User: The target is Transposase IS30-like HTH domain-containing protein: MEATVQRKTLTMEDRKVLAEMWAAGERAAVIAVKLGVCPDTVYKELKRGYTGTLNELSRPAYDPARGQAEYQRRLRNRGRWRRDKEEHHGAEAET

The starting nanobody, numbered sequentially, is: QVQLQESGGGLVQAGGSLRLSCAASGSTDDIDFVGWYRQAPGKEREQVAGIFSSGETNYADSVKGRFTISRDNDTVYLQMNSLKPEDTAVYYCAAVVFTEEAENLYEIYWGQGTQVTVSS

A model of the two together, with the target as the first chain:
């Protein structure tokens, strides 16, 4: 019996579909079914592409270009030693 | 479970400065983003500045070069310089938390607001 290892990397087209459905008020679970991914993939993508604004439905706004850029940035750092937290959570967020 | 309290609003002459504070309490380690919003009478609420937990910032075009957002632990500041009468509004802070739970993707916590009035 073969082990099933399934990863779908969201394409820019997938991210555009996600953006349209999210802006229209669709639930993340519905978006996940549409894209053929698990809901966790959608949750992580919404966070990656969060613009820092709210959309017209008062949801965290999502930008597919930002989502792709953040995903690719994280992928380039894959396998690198993670920096230890020094004193506080979110150390990179402090000046 | 985040609570936000704004302070630092008031009356100031055009060209003056104010520093707003947004003190966060509760589960503050989970905050992903804090934004400053404002709402003038008869207008829709608009975001003026924000700061991500990473330290990345953004600003509305109308305040770039005049306003600076910063964070010190659980307090987020908005330094407002070169104030104009059109900056008159109630200023709110809001904290955005992205959750790891399937039922809830995010929570948004709002403060009660602080009045800023800029006289000519």
């Amino acid at each position: 019996m073969e082990a099933t290892v399934q990863r779908k990397t969201l394409t820019m087209e997938d991210r555009k579909v996600l953006a349209e459905m999210w802006a229209a008020g669709e639930r993340a679970a519905v978006i996940a079914v549409k894209l053929g991914v698990c809901p966790d993939t959608v949750y992580k993508e919404l966070k990656r592409g969060y613009t820092g604004t709210l959309n017209e439905l008062s949801r965290p706004a999502y930008d597919p270009a930002r989502g792709q850029a953040e995903y690719q940035r994280r992928l380039r750092n894959r396998g690198r030693w993670r920096r230890d937290k020094e004193e506080h959570h979110g150390a990179e967020a402090e000046t | 479970q985040v609570q936000l309290q704004e302070s630092g609003g008031g009356l100031v002459q055009a060209g003056g400065s104010l520093r707003l504070s947004c003190a966060a309490s509760g589960s503050t380690d989970d905050i992903d983003f804090v934004g400053w919003y404002r709402q003038a009478p008869g207008k829709e609420r608009e975001q003026v500045a924000g700061i991500f937990s990473s330290g990345e910032t953004n600003y509305a075009d109308s305040v770039k070069g005049r306003f600076t957002i910063s964070r010190d632990n659980d307090t987020v500041y908005l330094q407002m310089n070169s104030l104009k009468p059109e900056d008159t509004a109630v200023y709110y802070c809001a904290a955005v938390v992205f959750t790891e739970e399937a039922e809830n993707l995010y929570e948004i916590y709002w403060g009660q607001g602080t009045q800023v009035t800029v006289s000519s």

Reply: All structures and outcomes here are computed predictions, not measurements.

User: The first variant has lysine in place of the nanobody's Ser53, which makes no steady contact, and methionine in place of its Tyr106, which touches the target's Trp22, Arg59 and Pro60. Will it keep, gain or lose binding?

Reply: It is likely to lose much binding. The pose shifts, Lys53 finds no partner and Met106 reaches only the target's Pro60, perhaps for want of a broad ring.

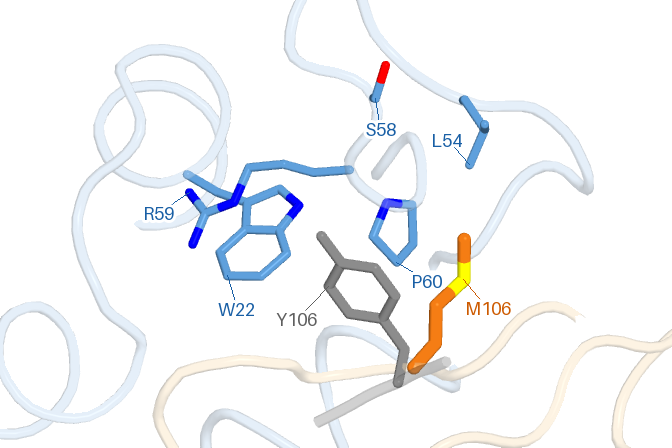
Methionine replaces Tyr106 near Trp22, Arg59 and Pro60, with old side chains gray, new ones orange and target residues blue. In every panel, a dashed line is a polar contact in that particular model; the description keeps to bonds found in a majority of the models.

User: What is the expected effect of tyrosine in place of Val96, which meets the target's Tyr50, and histidine in place of Glu101, which grazes its Tyr43?

Reply: Binding is expected to diminish sharply, with no reliable pose. Tyrosine may be too bulky here.

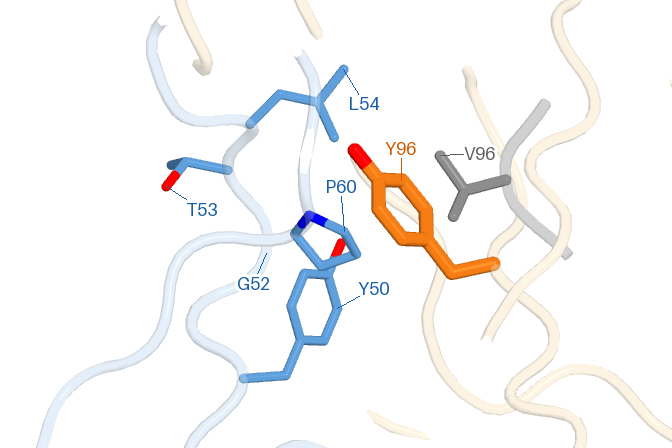
Tyrosine replaces Val96 near target Tyr50.

User: State how glutamate in place of Phe52, with valine in place of both Ser53 and Gly55, alters the interaction. Only Phe52 has steady contacts, with the target's Tyr50, Gly52 and Arg66.

Reply: The predicted interaction is greatly diminished, and the placement uncertain. A charge probably substitutes poorly for the ring's packing.

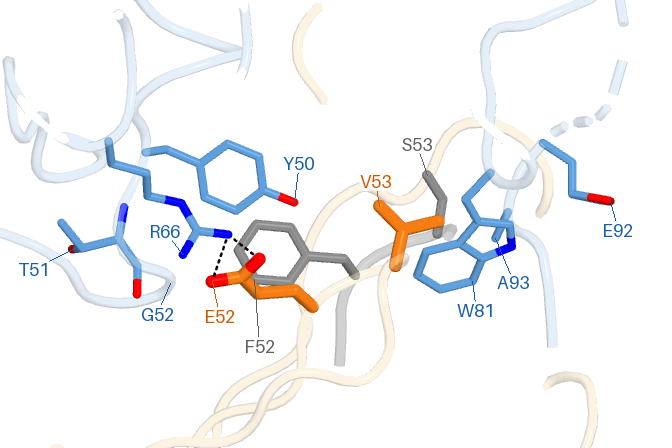
Glutamate and valine replace Phe52 and Ser53 near target Tyr50 and Arg66.

User: Rank against the parent, the best design so far: tyrosine in place of Asp32, asparagine in place of Ser53 and glutamate in place of Tyr106. Asp32 forms a salt bridge with the target's Lys47.

Reply: The parent is predicted to bind far more strongly. The variant has no dependable pose, plausibly because it gives up both a charge pair and a ring.

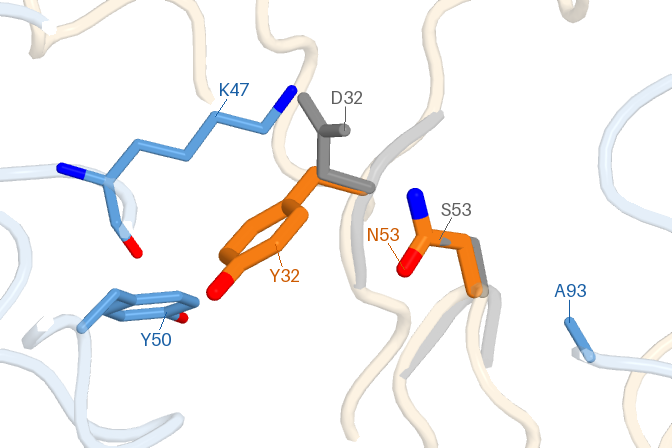
Tyrosine and asparagine replace Asp32 and Ser53, overlaid on the parent's pose with target Lys47 and Tyr50.

User: Tighter or looser with leucine in place of both Phe52 and Phe98, and aspartate in place of Ser54? Ser54 grazes the target's Glu92, while Phe98 lies against its Lys47, Tyr50 and Pro60.

Reply: Much looser, as modelled. In a shifted pose, Asp54 pairs with the target's Arg66, but Leu52 loses Tyr50 and Arg66, and Leu98 loses Pro60. The new bridge apparently cannot make up for two rings.

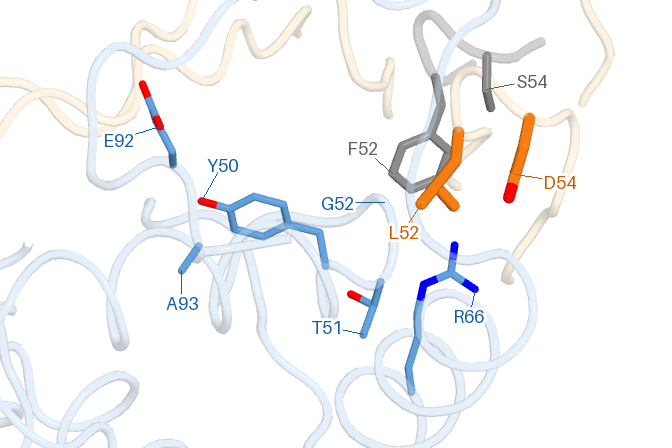
Leucine and aspartate replace Phe52 and Ser54 near target Tyr50 and Arg66.

User: How does recognition change with tyrosine in place of Ser53, leucine in place of Phe98 and lysine in place of Leu105, which contacts the target's Trp22, Ala28 and Tyr43?

Reply: Predicted recognition worsens greatly, leaving no credible pose. Lysine may be unwelcome on that nonpolar patch.

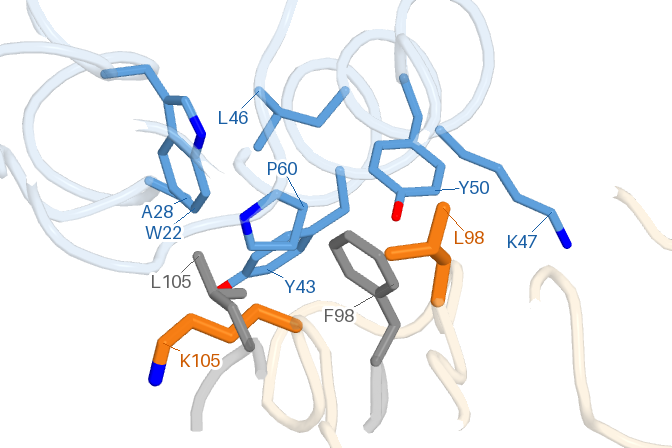
Leucine and lysine replace Phe98 and Leu105 near target Tyr50 and Trp22.

User: Is binding kept, gained or lost with proline in place of Gly55, glycine in place of Tyr106 and methionine in place of Ile108, which touches the target's Leu54?

Reply: Much is likely to be lost, and the pose is unresolved. Glycine removes a packing surface, and proline may distort CDR2.

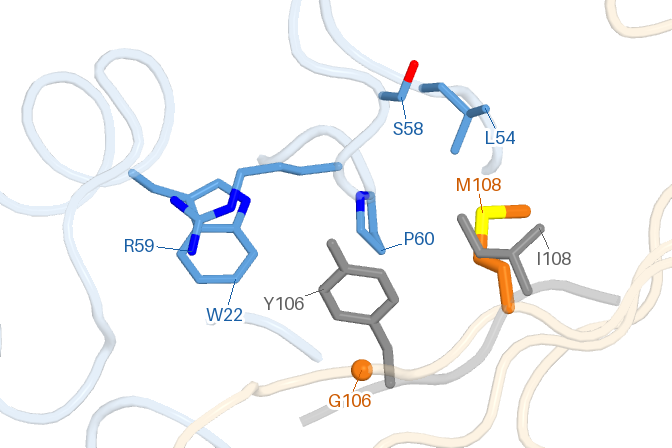
Glycine and methionine replace Tyr106 and Ile108 near target Trp22 and Leu54.

User: What should I expect from serine in place of Gly55, isoleucine in place of Val96 and leucine in place of Phe98? The latter two positions share the target's Tyr50.

Reply: Expect greatly diminished binding. The pose shifts, yet Ile96 and Leu98 keep the same partners and Ser55 has none, so contacts alone do not explain it.

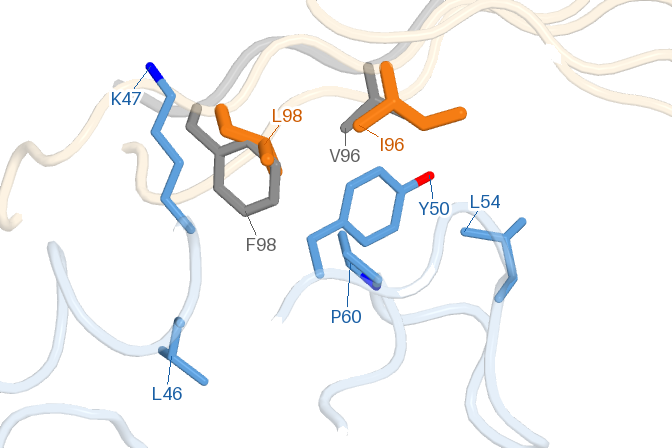
Leucine and isoleucine replace Phe98 and Val96 near target Tyr50.

User: State the effect of lysine in place of Ile31, which has no steady contact, and tryptophan in place of Phe33, which rests on the target's Tyr50 and Gly52.

Reply: The predicted interaction is enhanced, and this variant becomes the parent. Trp33 keeps both partners, perhaps covering them more fully, although its effect cannot be separated from that of Lys31, which finds no partner. The nanobody's Tyr37 gains a hydrogen bond to the target's Leu54 backbone and Phe52 reaches Thr51, while Gln47 loses its backbone bond to Gly52 and Tyr106 leaves Arg59.

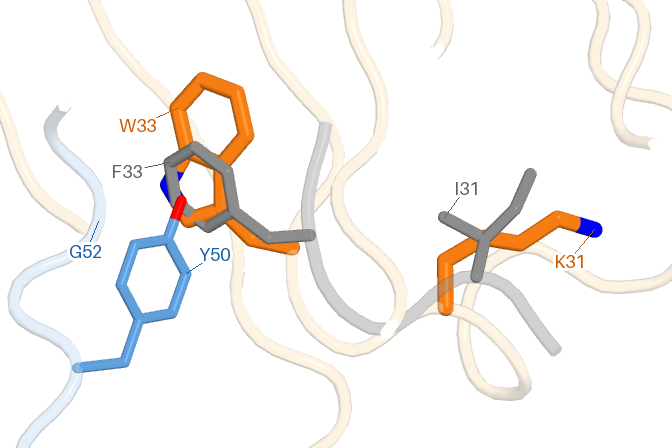
Tryptophan and lysine replace Phe33 and Ile31, shown with target Tyr50 and Gly52.

User: Rank lysine in place of Asp32, with aspartate in place of Glu56, against the new parent. The old residues pair with the target's Lys47 and Arg66, respectively.

Reply: The parent appears far stronger in the prediction. Both salt bridges vanish: Lys32 lies against the target's Tyr50 instead, and Asp56 is probably too short to reach Arg66.

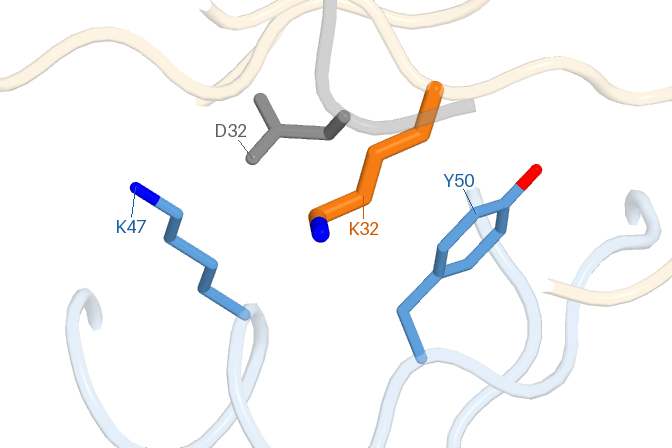
Lysine replaces Asp32 near target Lys47 and Tyr50.

User: Tighter or looser with serine in place of Val96, aspartate in place of Phe98 and tyrosine in place of Leu105, all three now making nonpolar contacts?

Reply: Predicted to be much looser, with no trustworthy pose. Polar groups probably suit the surface around the target's Tyr50 poorly.

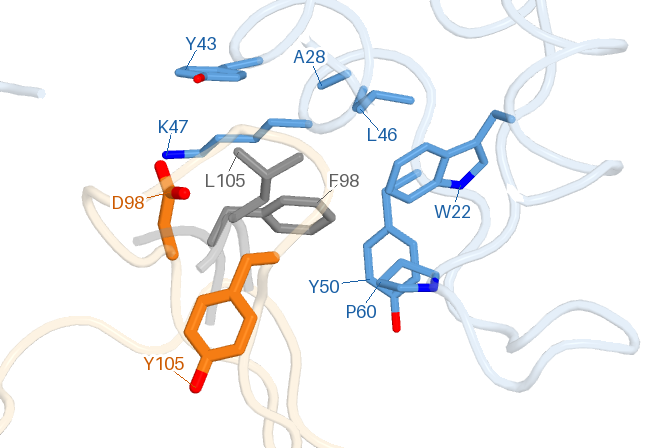
Aspartate and tyrosine replace Phe98 and Leu105, overlaid on the parent's pose near target Tyr50 and Trp22.

User: How is recognition altered by tyrosine in place of Phe52, aspartate in place of Glu100 and phenylalanine in place of Tyr106? Glu100 has no steady partner, and Tyr106 touches the target's Trp22 and Pro60.

Reply: It worsens greatly in the model. Yet Tyr52 hydrogen-bonds to the target backbone at Tyr50, Thr51 and Gly52, Asp100 grazes Tyr43, and Phe106 keeps its partners and adds Arg59. These contacts leave the loss unexplained.

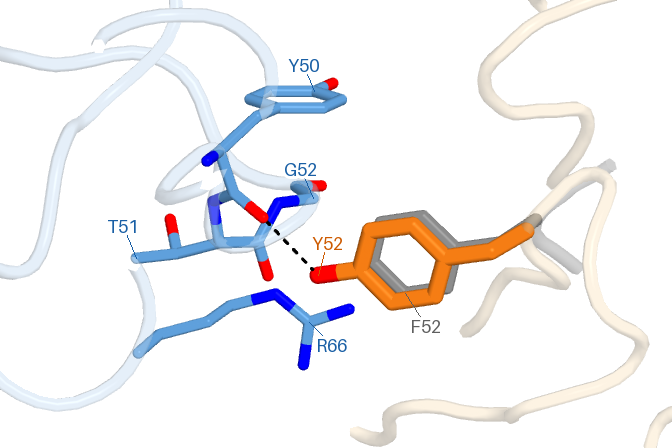
Tyrosine replaces Phe52 near target Tyr50, Thr51 and Gly52.

User: Does tyrosine in place of Phe52 keep, gain or lose binding alongside tryptophan in place of Tyr106?

Reply: It is likely to lose a great deal, and no pose is convincing. Either larger side chain might crowd its site.

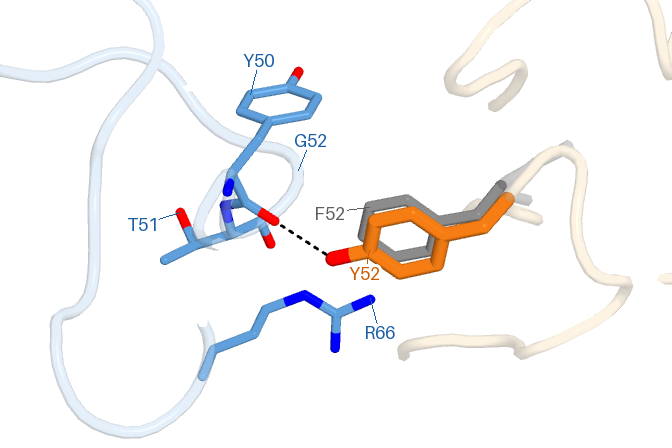
Tyrosine replaces Phe52 near target Tyr50 and Arg66.

User: What is expected from serine in place of Asp32, the partner of the target's Lys47, and valine in place of Phe52?

Reply: Sharply diminished binding is expected. Ser32 makes no steady contact, and Val52 only brushes the target's Thr51, Gly52 and Arg66, so lost charge pairing and packing probably both matter.

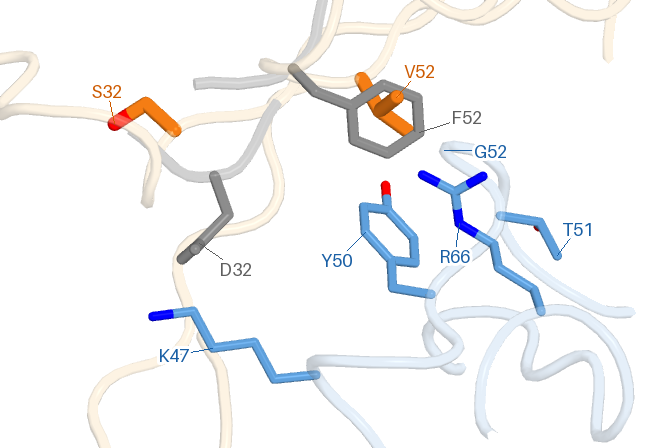
Valine and serine replace Phe52 and Asp32 near target Tyr50 and Lys47.

User: State the effect of serine in place of Asp32 with lysine in place of Phe98, both bordering the target's Lys47.

Reply: The computed interaction is much diminished, with no settled pose. The target's Lys47 would lose an acidic partner and gain a potentially repulsive neighbour.

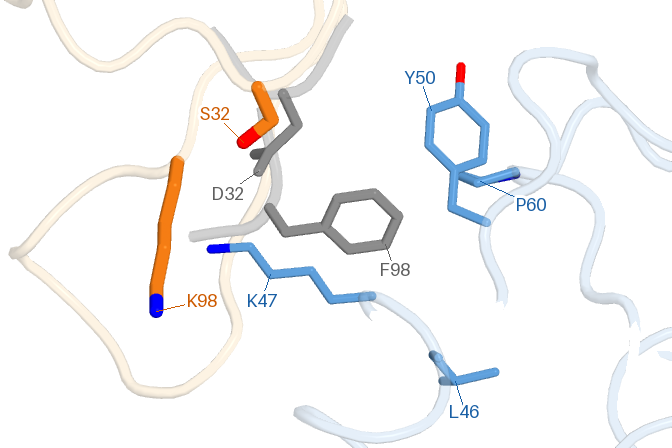
Lysine and serine replace Phe98 and Asp32, overlaid on the parent's pose near target Lys47.

User: Rank glycine in place of Trp33, with tyrosine in place of Ala102, against the parent. Trp33 covers the target's Tyr50 and Gly52, and Ala102 skims its Tyr43.

Reply: The parent is predicted to be far stronger. Gly33 scarcely reaches the target's Tyr50 and Tyr102 finds no partner, suggesting position 33 needs bulk.

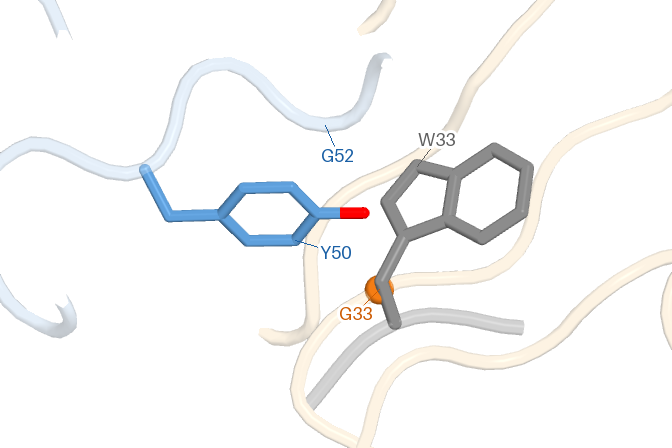
Glycine replaces Trp33 near target Tyr50 and Gly52.

User: Tighter or looser with glutamate in place of Asn58, which brushes the target's Thr51, Gly52 and Thr53, and arginine in place of the unpartnered Glu100?

Reply: Neither, as predicted, so the parent stays. Arg100 pairs with the target's Asp40 and rests on Tyr43, and the nanobody's Glu103 pairs with Arg27, while Glu58 remains peripheral. Losing the Tyr37 hydrogen bond and Leu105's contact with the target's Trp22 may offset those gains.

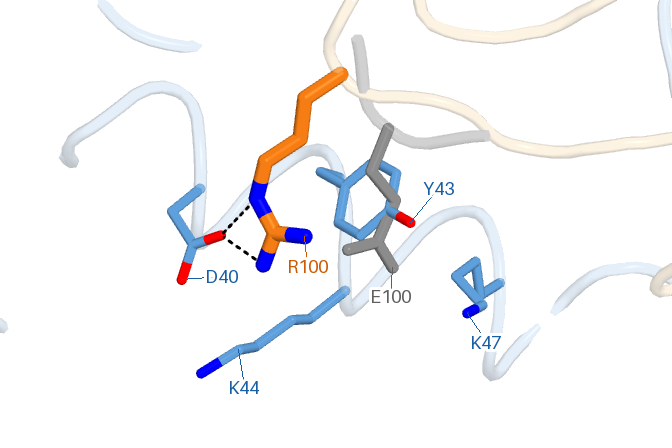
Arginine replaces Glu100 near target Asp40 and Tyr43.

User: How does recognition change with leucine in place of both Phe98 and Tyr106, which share the target's Pro60?

Reply: Predicted recognition worsens greatly, and the pose is uncertain. Leucine probably cannot supply the flat faces these rings offer.

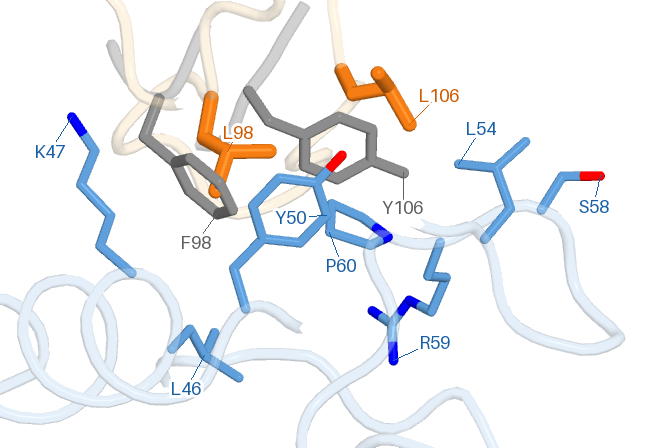
Leucines replace Phe98 and Tyr106 near target Tyr50 and Pro60.

User: Is binding kept, gained or lost with valine in place of Thr28, arginine in place of Glu100 and phenylalanine in place of Leu105? Only Leu105 has steady partners, the target's Trp22, Ala28 and Tyr43.

Reply: It is likely to gain, so all three mutations are carried forward. Phe105 covers the target's Ala28, Pro39, Val42 and Tyr43, while the nanobody's Asn104 picks up Trp22. Arg100 again meets Asp40 and Tyr43, though close to the like-charged Lys44, and Val28 finds no partner. Broader packing and the salt bridge plausibly help, but neither is tested alone.

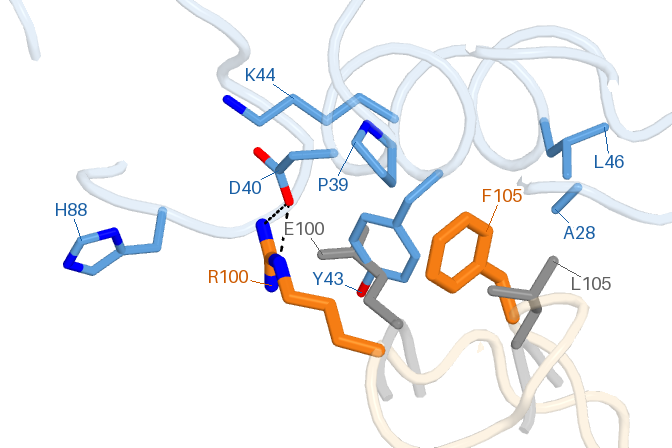
Phenylalanine and arginine replace Leu105 and Glu100 near target Pro39, Asp40 and Tyr43.

User: Which design is best overall?

Reply: That last variant, with Val28, Lys31, Trp33, Arg100 and Phe105. It has a confidently modelled interface and is predicted to bind far better than the start: QVQLQESGGGLVQAGGSLRLSCAASGSVDDKDWVGWYRQAPGKEREQVAGIFSSGETNYADSVKGRFTISRDNDTVYLQMNSLKPEDTAVYYCAAVVFTREAENFYEIYWGQGTQVTVSS

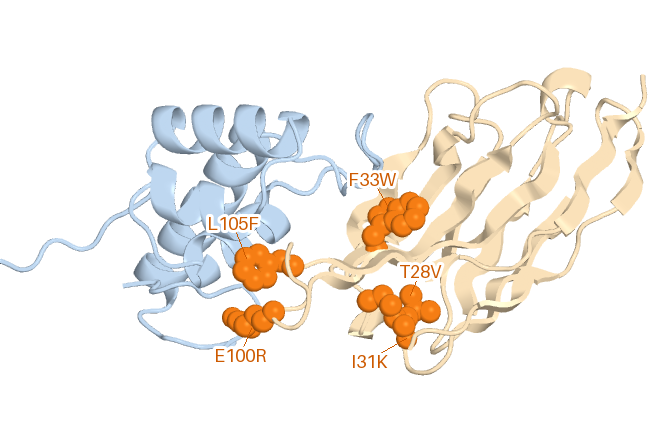
The final complex has the target pale blue, the nanobody pale orange and the changed side chains as orange spheres.

User: What does this target want from a binder?

Reply: The predictions favor nonpolar packing around the target's Tyr50, from the nanobody's Trp33, Phe52, Val96 and Phe98. They also favor Tyr106 against the target's Trp22 and Pro60, and Phe105 against Pro39, Val42 and Tyr43. The nanobody's Tyr37, Ile108 and Trp110 cover the target's Leu54.

The favored charges are complementary: the nanobody's Asp32, Glu56, Arg100 and Glu103 pair with the target's Lys47, Arg66, Asp40 and Arg27, respectively.

Since mutations come in groups, individual blame remains an inference. Still, the predictions argue against shrinking Trp33, putting charges on the nonpolar patches, breaking the bridges at 32 and 56, or replacing Phe52, Val96, Phe98 or Tyr106, even with similar side chains.